Client: The target is a bacterial enamine/imine deaminase, with this sequence: MKQLISTPHATDWGDIPHSQGVAVPGLVFVSGQLGVDLETGKPAQGIHAQTEAVLRQIQAILEAAGCGMADVVKTNCYLTDRGRDYAGFNEIYRKFFPDPSAYPARVTVEVSALAPGCCIEIDAIAVRKIKER

The starting binder is a nanobody, numbered sequentially along its chain: EVQLVESGGGTVQPGGSLRLSCEVSGTSIFIHSTGWDRQAPGKQRELVATIRNTGRTYYADSVKGRFAISRDKDKNTVYLEMNNLKPEDTAVYYCDVFAAIRSTGEIEYSWGQGTQVTVSS

Computed backbone of the complex, before any changes:
Amino acid sequence: MKQLISTPHATDWGDIPHSQGVAVPGLVFVSGQLGVDLETGKPAQGIHAQTEAVLRQIQAILEAAGCGMADVVKTNCYLTDRGRDYAGFNEIYRKFFPDPSAYPARVTVEVSALAPGCCIEIDAIAVRKIKER
Amino acid sequence: EVQLVESGGGTVQPGGSLRLSCEVSGTSIFIHSTGWDRQAPGKQRELVATIRNTGRTYYADSVKGRFAISRDKDKNTVYLEMNNLKPEDTAVYYCDVFAAIRSTGEIEYSWGQGTQVTVSS
């Protein structure tokens, strides 16, 4: 019933017990992505680069599941410093969700910590057409 | 705990070479990412080179073709070979790790105290 989604275009955390994404009929759940630059393997510098890295990894996981950013219906966004970073986060977020008539539902909150060096984490839920048996 | 100790810094003339070493304890260097950053006086810290668990490497544009990152599994050591050194390479060089640590299940981002590289005429 459930399908595990994995792609080399998102971070592989080895033995940490998670999947990059999980699909069920009609839905894809994308695990929280961190602002890791896949080229360097280290946190990207600053909220703009980290938000871009997060959203590119979400996009890659959705593509591996056979859907895309336009299919996202919910995002949960976690910042370590909302006062500092909310504006910069939104600036990049709008680039990945450019259609104001189709924004996903969203929550944005401040949390006490994320992985070291990371200032943003985002997870997502997307819809996917149910394939004929 | 993860500890990193850099060595191999020093003073060289322009065009010279140095090899930096970073001994890592508390985890394997075949983790998500290990690498080198540098910080020149009055400047922001900048990425120099990384090597991923897969063996893929990354180099800043300013050092491509002159620097080479490598590692030794038996010594759990990461190296930075620096050739054709220029005055603008003068900085404190820091080794770092960023990875999920198997023994704790935690994500770690640690670096050493640095080693000075000075390129002077």
């Amino acid at each position: 019933m459930k399908q595990l989604i994995s792609t080399p275009h998102a971070t592989d955390w080895g033995d940490i017990p998670h999947s990059q994404g999980v699909a069920v009929p009609g839905l894809v759940f994308v695990s929280g992505q961190l602002g890791v630059d896949l080229e360097t393997g280290k946190p990207a510098q600053g909220i703009h680069a980290q938000t871009e890295a997060v959203l590119r990894q979400i996009q890659a996981i959705l593509e591996a599941a056979g859907c895309g950013m336009a299919d996202v219906v919910k995002t949960n966004c976690y910042l370590t410093d909302r006062g500092r970073d909310y504006a910069g986060f939104n600036e990049i977020y709008r680039k990945f969700f450019p259609d104001p008539s189709a924004y996903p539902a969203r929550v944005t909150v401040e949390v006490s910590a994320l992985a070291p060096g990371c200032c943003i984490e985002i997870d997502a839920i997307a819809v996917r057409k149910i394939k004929e048996r | 705990e993860v500890q990193l100790v850099e060595s191999g810094g020093g003073t060289v003339q322009p065009g010279g070479s140095l090899r930096l070493s970073c001994e890592v304890s508390g985890t394997s260097i075949f983790i998500h990412s290990t690498g080198w950053d540098r910080q020149a006086p009055g400047k922001q810290r900048e990425l120099v080179a990384t090597i991923r668990n897969t063996g893929r490497t990354y180099y800043a544009d300013s050092v491509k073709g002159r620097f080479a990152i490598s590692r030794d599994k038996d010594k759990n050591t990461v190296y930075l070979e620096m050739n054709n050194l220029k005055p603008e390479d003068t900085a404190v060089y820091y080794c770092d790790v960023f990875a999920a640590i198997r023994s704790t299940g935690e994500i770690e981002y640690s670096w050493g105290q640095g080693t000075q590289v000075t390129v002077s005429s």

Where does it sit?

Consultant: On target loops around Trp13, Leu38 to Pro43, and Pro116. The binder's Asp37 and Asp96 form salt bridges with the target's Lys42, while CDR3 covers the target's Trp13 and both prolines. All structures and binding effects here are computed, not measured.

Client: What does Y58W+I107L do?

Consultant: Predicted affinity rises. In CDR2, Trp58 lies against the target's Glu39 and Thr40 as tyrosine does, perhaps helped by its broader ring. In CDR3, Leu107 keeps the target's Trp13 and Ala115 but gives up Ile16 and Pro116. The binder's Phe30 also settles onto target residues Asp12 to Gly14. Neither edit can be credited alone, and both enter the parent, the best design so far.

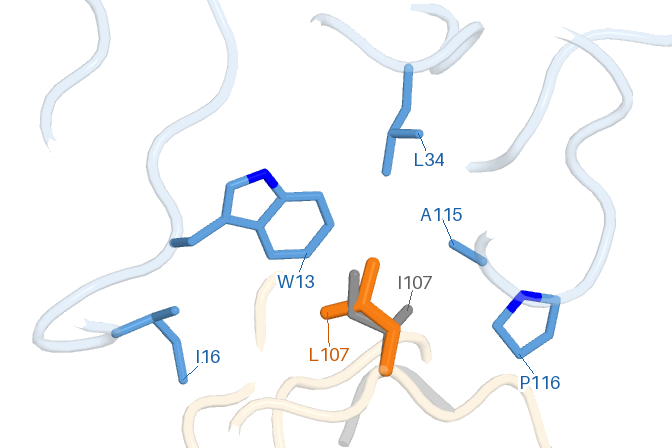
I107L beside the target's Trp13, Ile16, Ala115 and Pro116, with the old side chain gray, the new one orange and target residues blue. Dashes in these pictures mark polar contacts in a single prediction; the description keeps to bonds found in a majority of the models.

Client: And N53H+Y109W?

Consultant: It is inferior by the score, so the parent stays. CDR3's Trp109 extends tyrosine's contacts with the target's Lys42 and Pro43 to Pro116 and Gly117. However, CDR2's His53 loses asparagine's faint touch on the target's Asp12, and the binder's Phe30 lifts away, which may offset that gain.

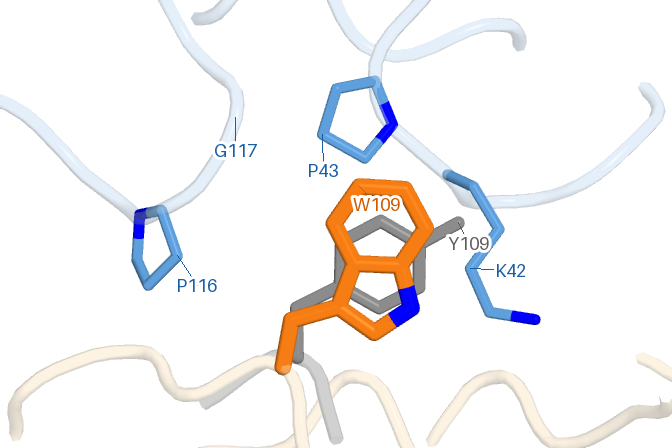
Y109W with the target's Lys42, Pro43, Pro116 and Gly117.

Client: What about F30L+G35L?

Consultant: Predicted affinity falls sharply, and no reliable pose emerges. Both sites are in CDR1. The parent's Phe30 covers the target's Asp12 to Gly14, and its Gly35 just brushes the target's Lys42, where leucine may not fit.

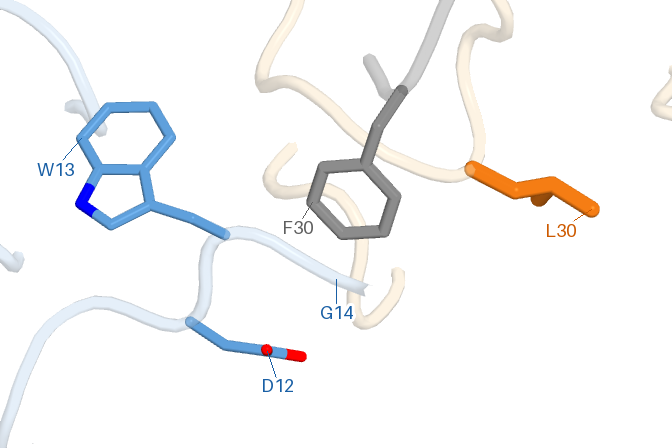
F30L, overlaid on the parent's pose, near the target's Asp12, Trp13 and Gly14.

Client: How does R52L+N53R+A100F+Y109W fare?

Consultant: This variant is superior by the score and becomes the parent. In CDR3, Phe100 adds the target's Asp15 to alanine's contact with Ile16, and Trp109 again reaches the target's Pro116 and Gly117. In CDR2, Leu52 gives up arginine's hydrogen bond to the target's Leu38 backbone, and Arg53 only skims the surface. The binder's His32 and Ser33 gain hydrogen bonds to the target backbone, although Phe30 disengages. Wider aromatic coverage plausibly helps, but no edit is isolated.

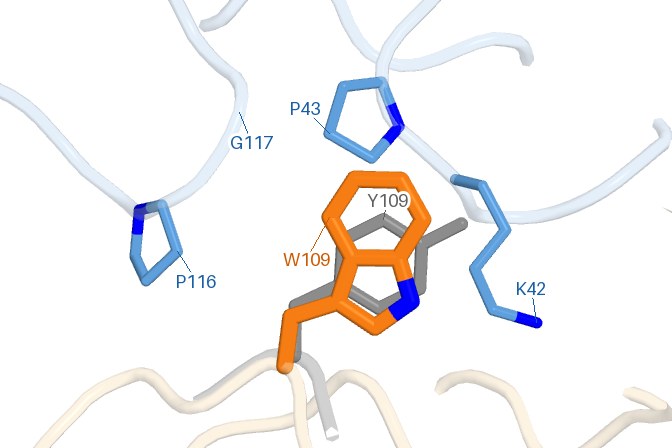
Y109W beside the target's Lys42, Pro43, Pro116 and Gly117.

Client: What if L52R+W58Y restores those starting residues?

Consultant: Predicted affinity falls steeply. Arg52 regains its bond to the target's Leu38, and Tyr58 touches the same target residues as tryptophan. But the binder's Ser33 and Leu47 lose a hydrogen bond and a packing contact, respectively, with the target's Lys42, while its Thr50 gains a contact there. A disturbed fit around that lysine may contribute, though the contacts hardly explain so large a drop.

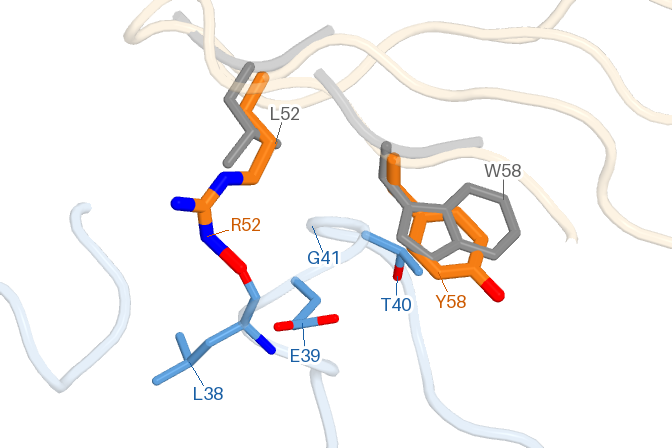
L52R and W58Y along the target's Leu38, Glu39, Thr40 and Gly41.

Client: What comes of H32N+S33D+F100M+W109F?

Consultant: It is far inferior by the score, with no dependable pose. In the parent, CDR1's His32 and Ser33 hydrogen-bond to the target's Thr40 to Lys42 stretch, while Phe100 and Trp109 supply broad rings. The variant alters that polar network and trims the aromatic surface together, so the cause is unresolved.

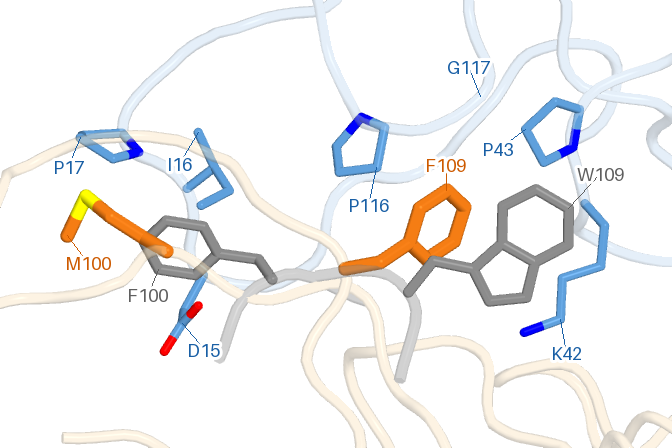
W109F and F100M with the target's Asp15, Ile16, Lys42, Pro43 and Pro116.

Client: And F98D+E108M, both in CDR3?

Consultant: Predicted affinity falls a long way, and the placement becomes uncertain. The parent's Phe98 nestles among the target's Trp13, Val36, Lys42 and Pro43, whereas Glu108 merely grazes the target's Pro116. Burying a charged aspartate in that largely nonpolar patch is the likelier problem.

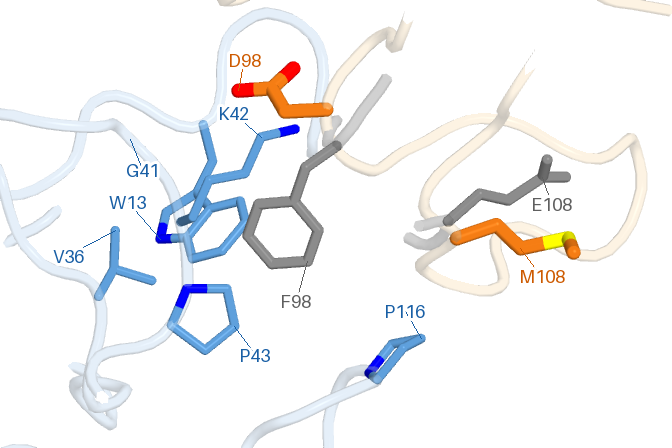
F98D and E108M near the target's Trp13, Val36, Lys42, Pro43 and Pro116.

Client: How about S33L+D96A?

Consultant: By the score it is much inferior, and no convincing complex forms. The parent's Ser33 hydrogen-bonds to the target's Lys42, and CDR3's Asp96 pairs with its charge. Nonpolar replacements would leave that lysine short of partners.

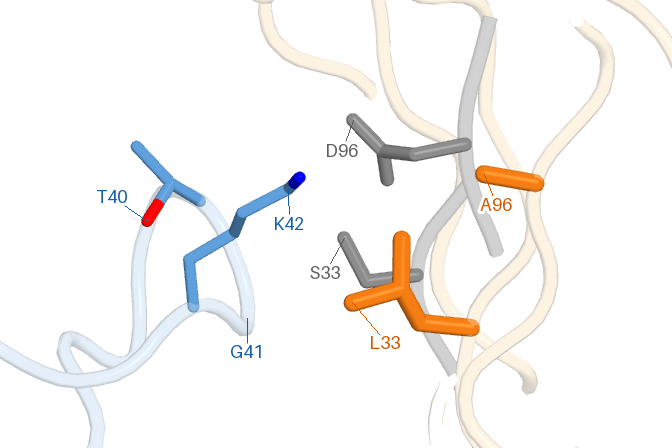
S33L and D96A beside the target's Thr40, Gly41 and Lys42.

Client: What happens with S33Y+R56N?

Consultant: There is a large fall in predicted affinity. Tyr33 trades serine's bonds to the target's Thr40 and Lys42 for contact with Thr11 and a bond to the Asp12 backbone. The binder's His32 loses its hold on the target's Trp13 and Gly41, suggesting that the ring displaces it. CDR2's Asn56 also loses arginine's light touch on the target's Glu39.

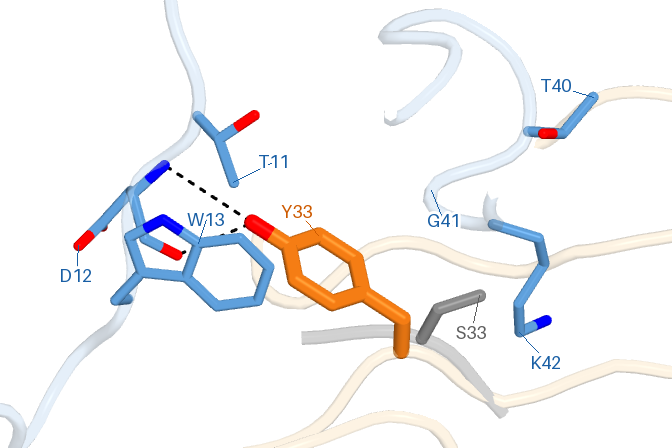
S33Y with the target's Thr11, Asp12, Thr40, Gly41 and Lys42.

Client: And S33A+T34E+F98L+R102K?

Consultant: That variant is inferior by the score. Ala33 still rests on the target's Gly41 and Lys42 but loses serine's hydrogen bonds. Leu98 retains only the target's Lys42, leaving Trp13, Val36 and Pro43. CDR1's Glu34, like threonine, scarcely meets the target, and CDR3's Lys102 loses a marginal contact with the target's Asp15. The losses at binder positions 33 and 98 look the most relevant.

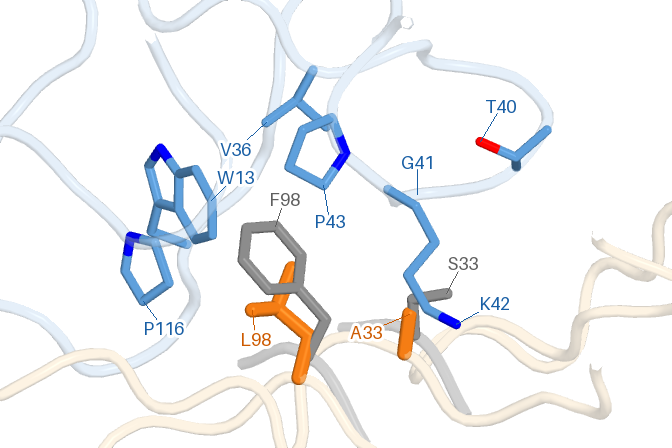
F98L and S33A among the target's Trp13, Val36, Thr40, Lys42 and Pro43.

Client: What does G35D+L107F give?

Consultant: Predicted affinity falls heavily, without a trustworthy pose. Aspartate might seem to suit the target's nearby Lys42, but the binder's position 35 may lack room for a side chain. Phenylalanine could also crowd the target's Trp13, Ile16 and Ala115, which the parent's Leu107 contacts.

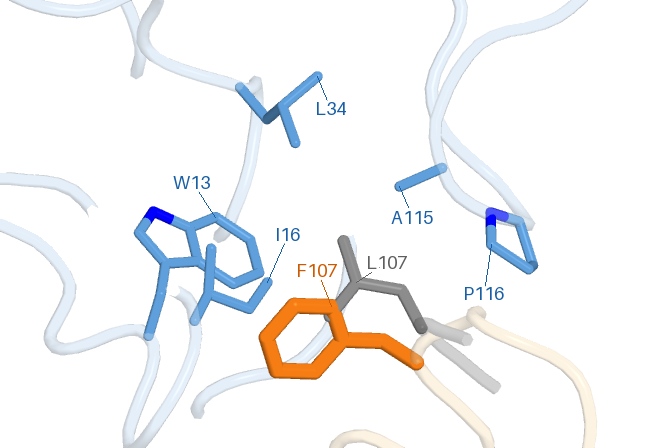
L107F near the target's Trp13, Ile16 and Ala115.

Client: What about G35Q+D96R+F100V+L107V?

Consultant: The score marks it far inferior, and its position on the target is unresolved. Arg96 replaces a salt bridge with a charge that should repel the target's Lys42, and Gln35 adds bulk nearby. Both valines offer less surface to the target's Ile16 region. Any of these could contribute.

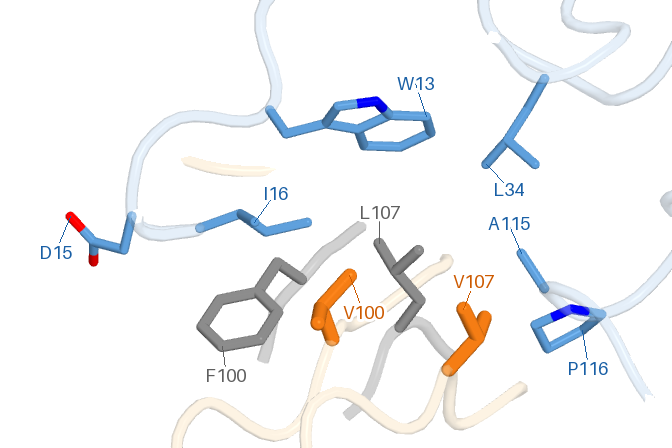
L107V and F100V, overlaid on the parent's pose, with the target's Trp13, Asp15, Ile16 and Ala115.

Client: How does W58F+F100L compare?

Consultant: Predicted affinity falls markedly, again with no reliable pose. The edits shrink the side chains covering the target's Glu39 and Thr40, and its Asp15 and Ile16. Yet the starting binder docks with tyrosine and alanine there, so size alone does not explain this.

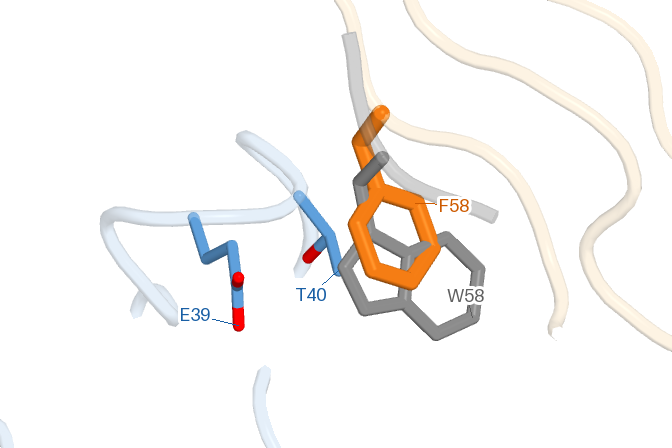
W58F beside the target's Glu39 and Thr40.

Client: And L52R+F100S?

Consultant: It is inferior to the parent by the score. Arg52 bonds to the target's Leu38 backbone again, while Ser100 only grazes the target's Ile16 and leaves Asp15. The binder's His32 releases the target's Gly41, and its Ser33 loses the bond to Lys42. That bond disappears in both L52R variants, so arginine may unsettle CDR1 in this parent.

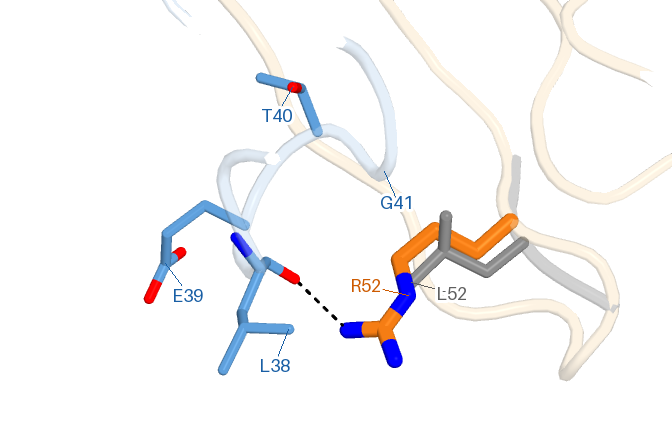
L52R with the target's Leu38, Glu39, Thr40 and Gly41.

Client: What is the effect of S28F+R53H?

Consultant: Predicted affinity rises, and this becomes the parent. CDR1's position 28 has no lasting target contact with either side chain. His53 rests against the target's Asp12, which arginine only skims, and the binder's Phe30 returns to the target's Trp13 and Gly14. Ser33 shifts its bond from the target's Thr40 backbone to Gly41, while His32 loses its bond there. His53 also appears in an inferior variant, so any benefit probably depends on its neighbors.

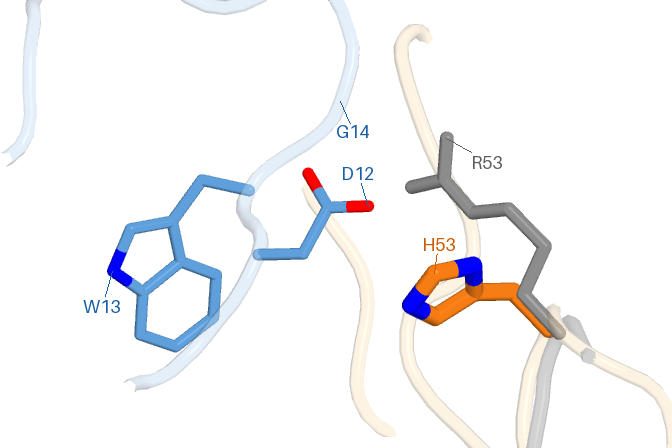
R53H near the target's Asp12, Trp13 and Gly14.

Client: What about F30L+S33Y?

Consultant: This is far inferior by the score. Leu30 keeps the target's Trp13 and Gly14 but exchanges Asp12 for Ile16. Tyr33 touches the target's Gly41 and Lys42 without serine's hydrogen bonds, and the binder's Phe98 leaves the target's Trp13. A regained salt bridge from the binder's Asp37 to the target's Lys42 apparently cannot compensate.

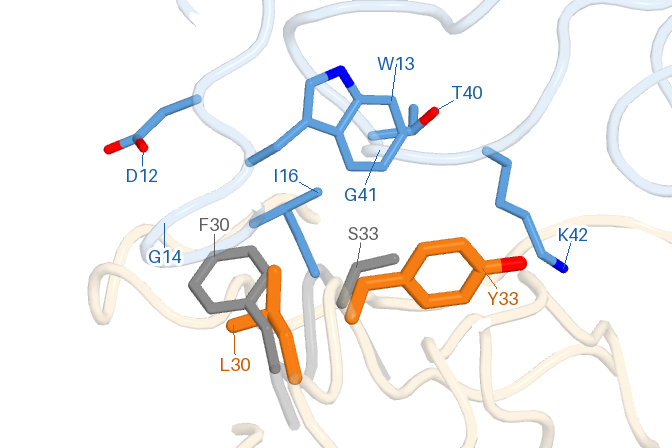
F30L and S33Y with the target's Asp12, Trp13, Ile16, Gly41 and Lys42.

Client: And F30L+D96S+V97K+L107M?

Consultant: Predicted affinity falls substantially, leaving no credible pose. Ser96 cannot keep the salt bridge to the target's Lys42, and CDR3's Lys97 puts a positive charge where valine lightly touches that lysine. The parent's Phe30 and Leu107, both against the target's Trp13, change too, so charge is only one possible cause.

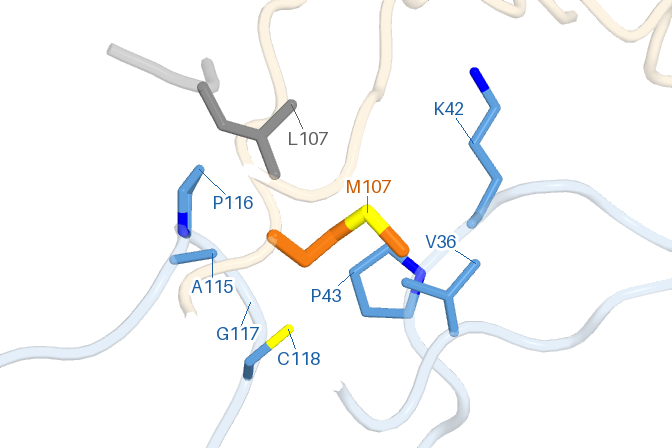
L107M, overlaid on the parent's pose, near the target's Pro43, Ala115 and Pro116.

Client: Which design is best overall?

Consultant: The parent carrying S28F+R52L+N53H+Y58W+A100F+I107L+Y109W is far superior to the start by the score, and its interface is predicted with confidence: EVQLVESGGGTVQPGGSLRLSCEVSGTFIFIHSTGWDRQAPGKQRELVATILHTGRTWYADSVKGRFAISRDKDKNTVYLEMNNLKPEDTAVYYCDVFAFIRSTGELEWSWGQGTQVTVSS

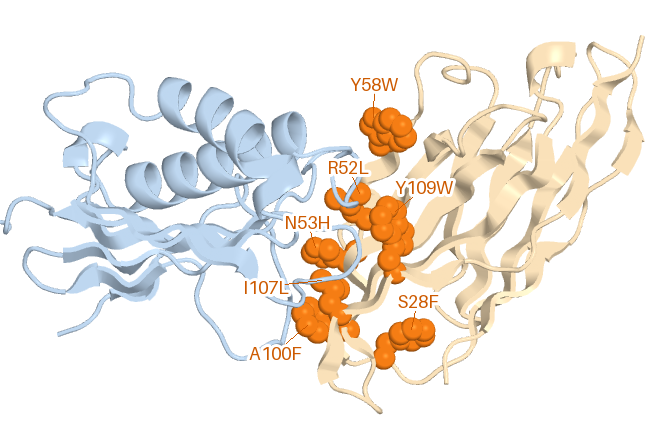
The final complex, with the target pale blue, the binder pale orange and side chains that differ from the start as orange spheres.

Client: So what does this target want from a binder?

Consultant: The predictions favor polar partners for the target's Lys42: an acid at binder position 96 and a small hydrogen-bonding serine at 33, with glycine kept at 35. Around the target's Trp13, they favor rings and nonpolar surface from the binder's Phe30, His32, Phe98, Phe100 and Leu107. The binder's Trp109 covers the target's Pro43 and Pro116, and its His53 meets Asp12. Along the target's Glu39 to Lys42, they favor the binder's Trp58, Leu52, Leu47 and hydrogen-bonding Thr50.

Since edits always come in groups, these preferences are inferences. The predictions argue against bulk at binder positions 33 and 35, arginine at 52, removing the acid at 96, adding positive charge near the target's Lys42, and replacing the interface rings with smaller or charged side chains.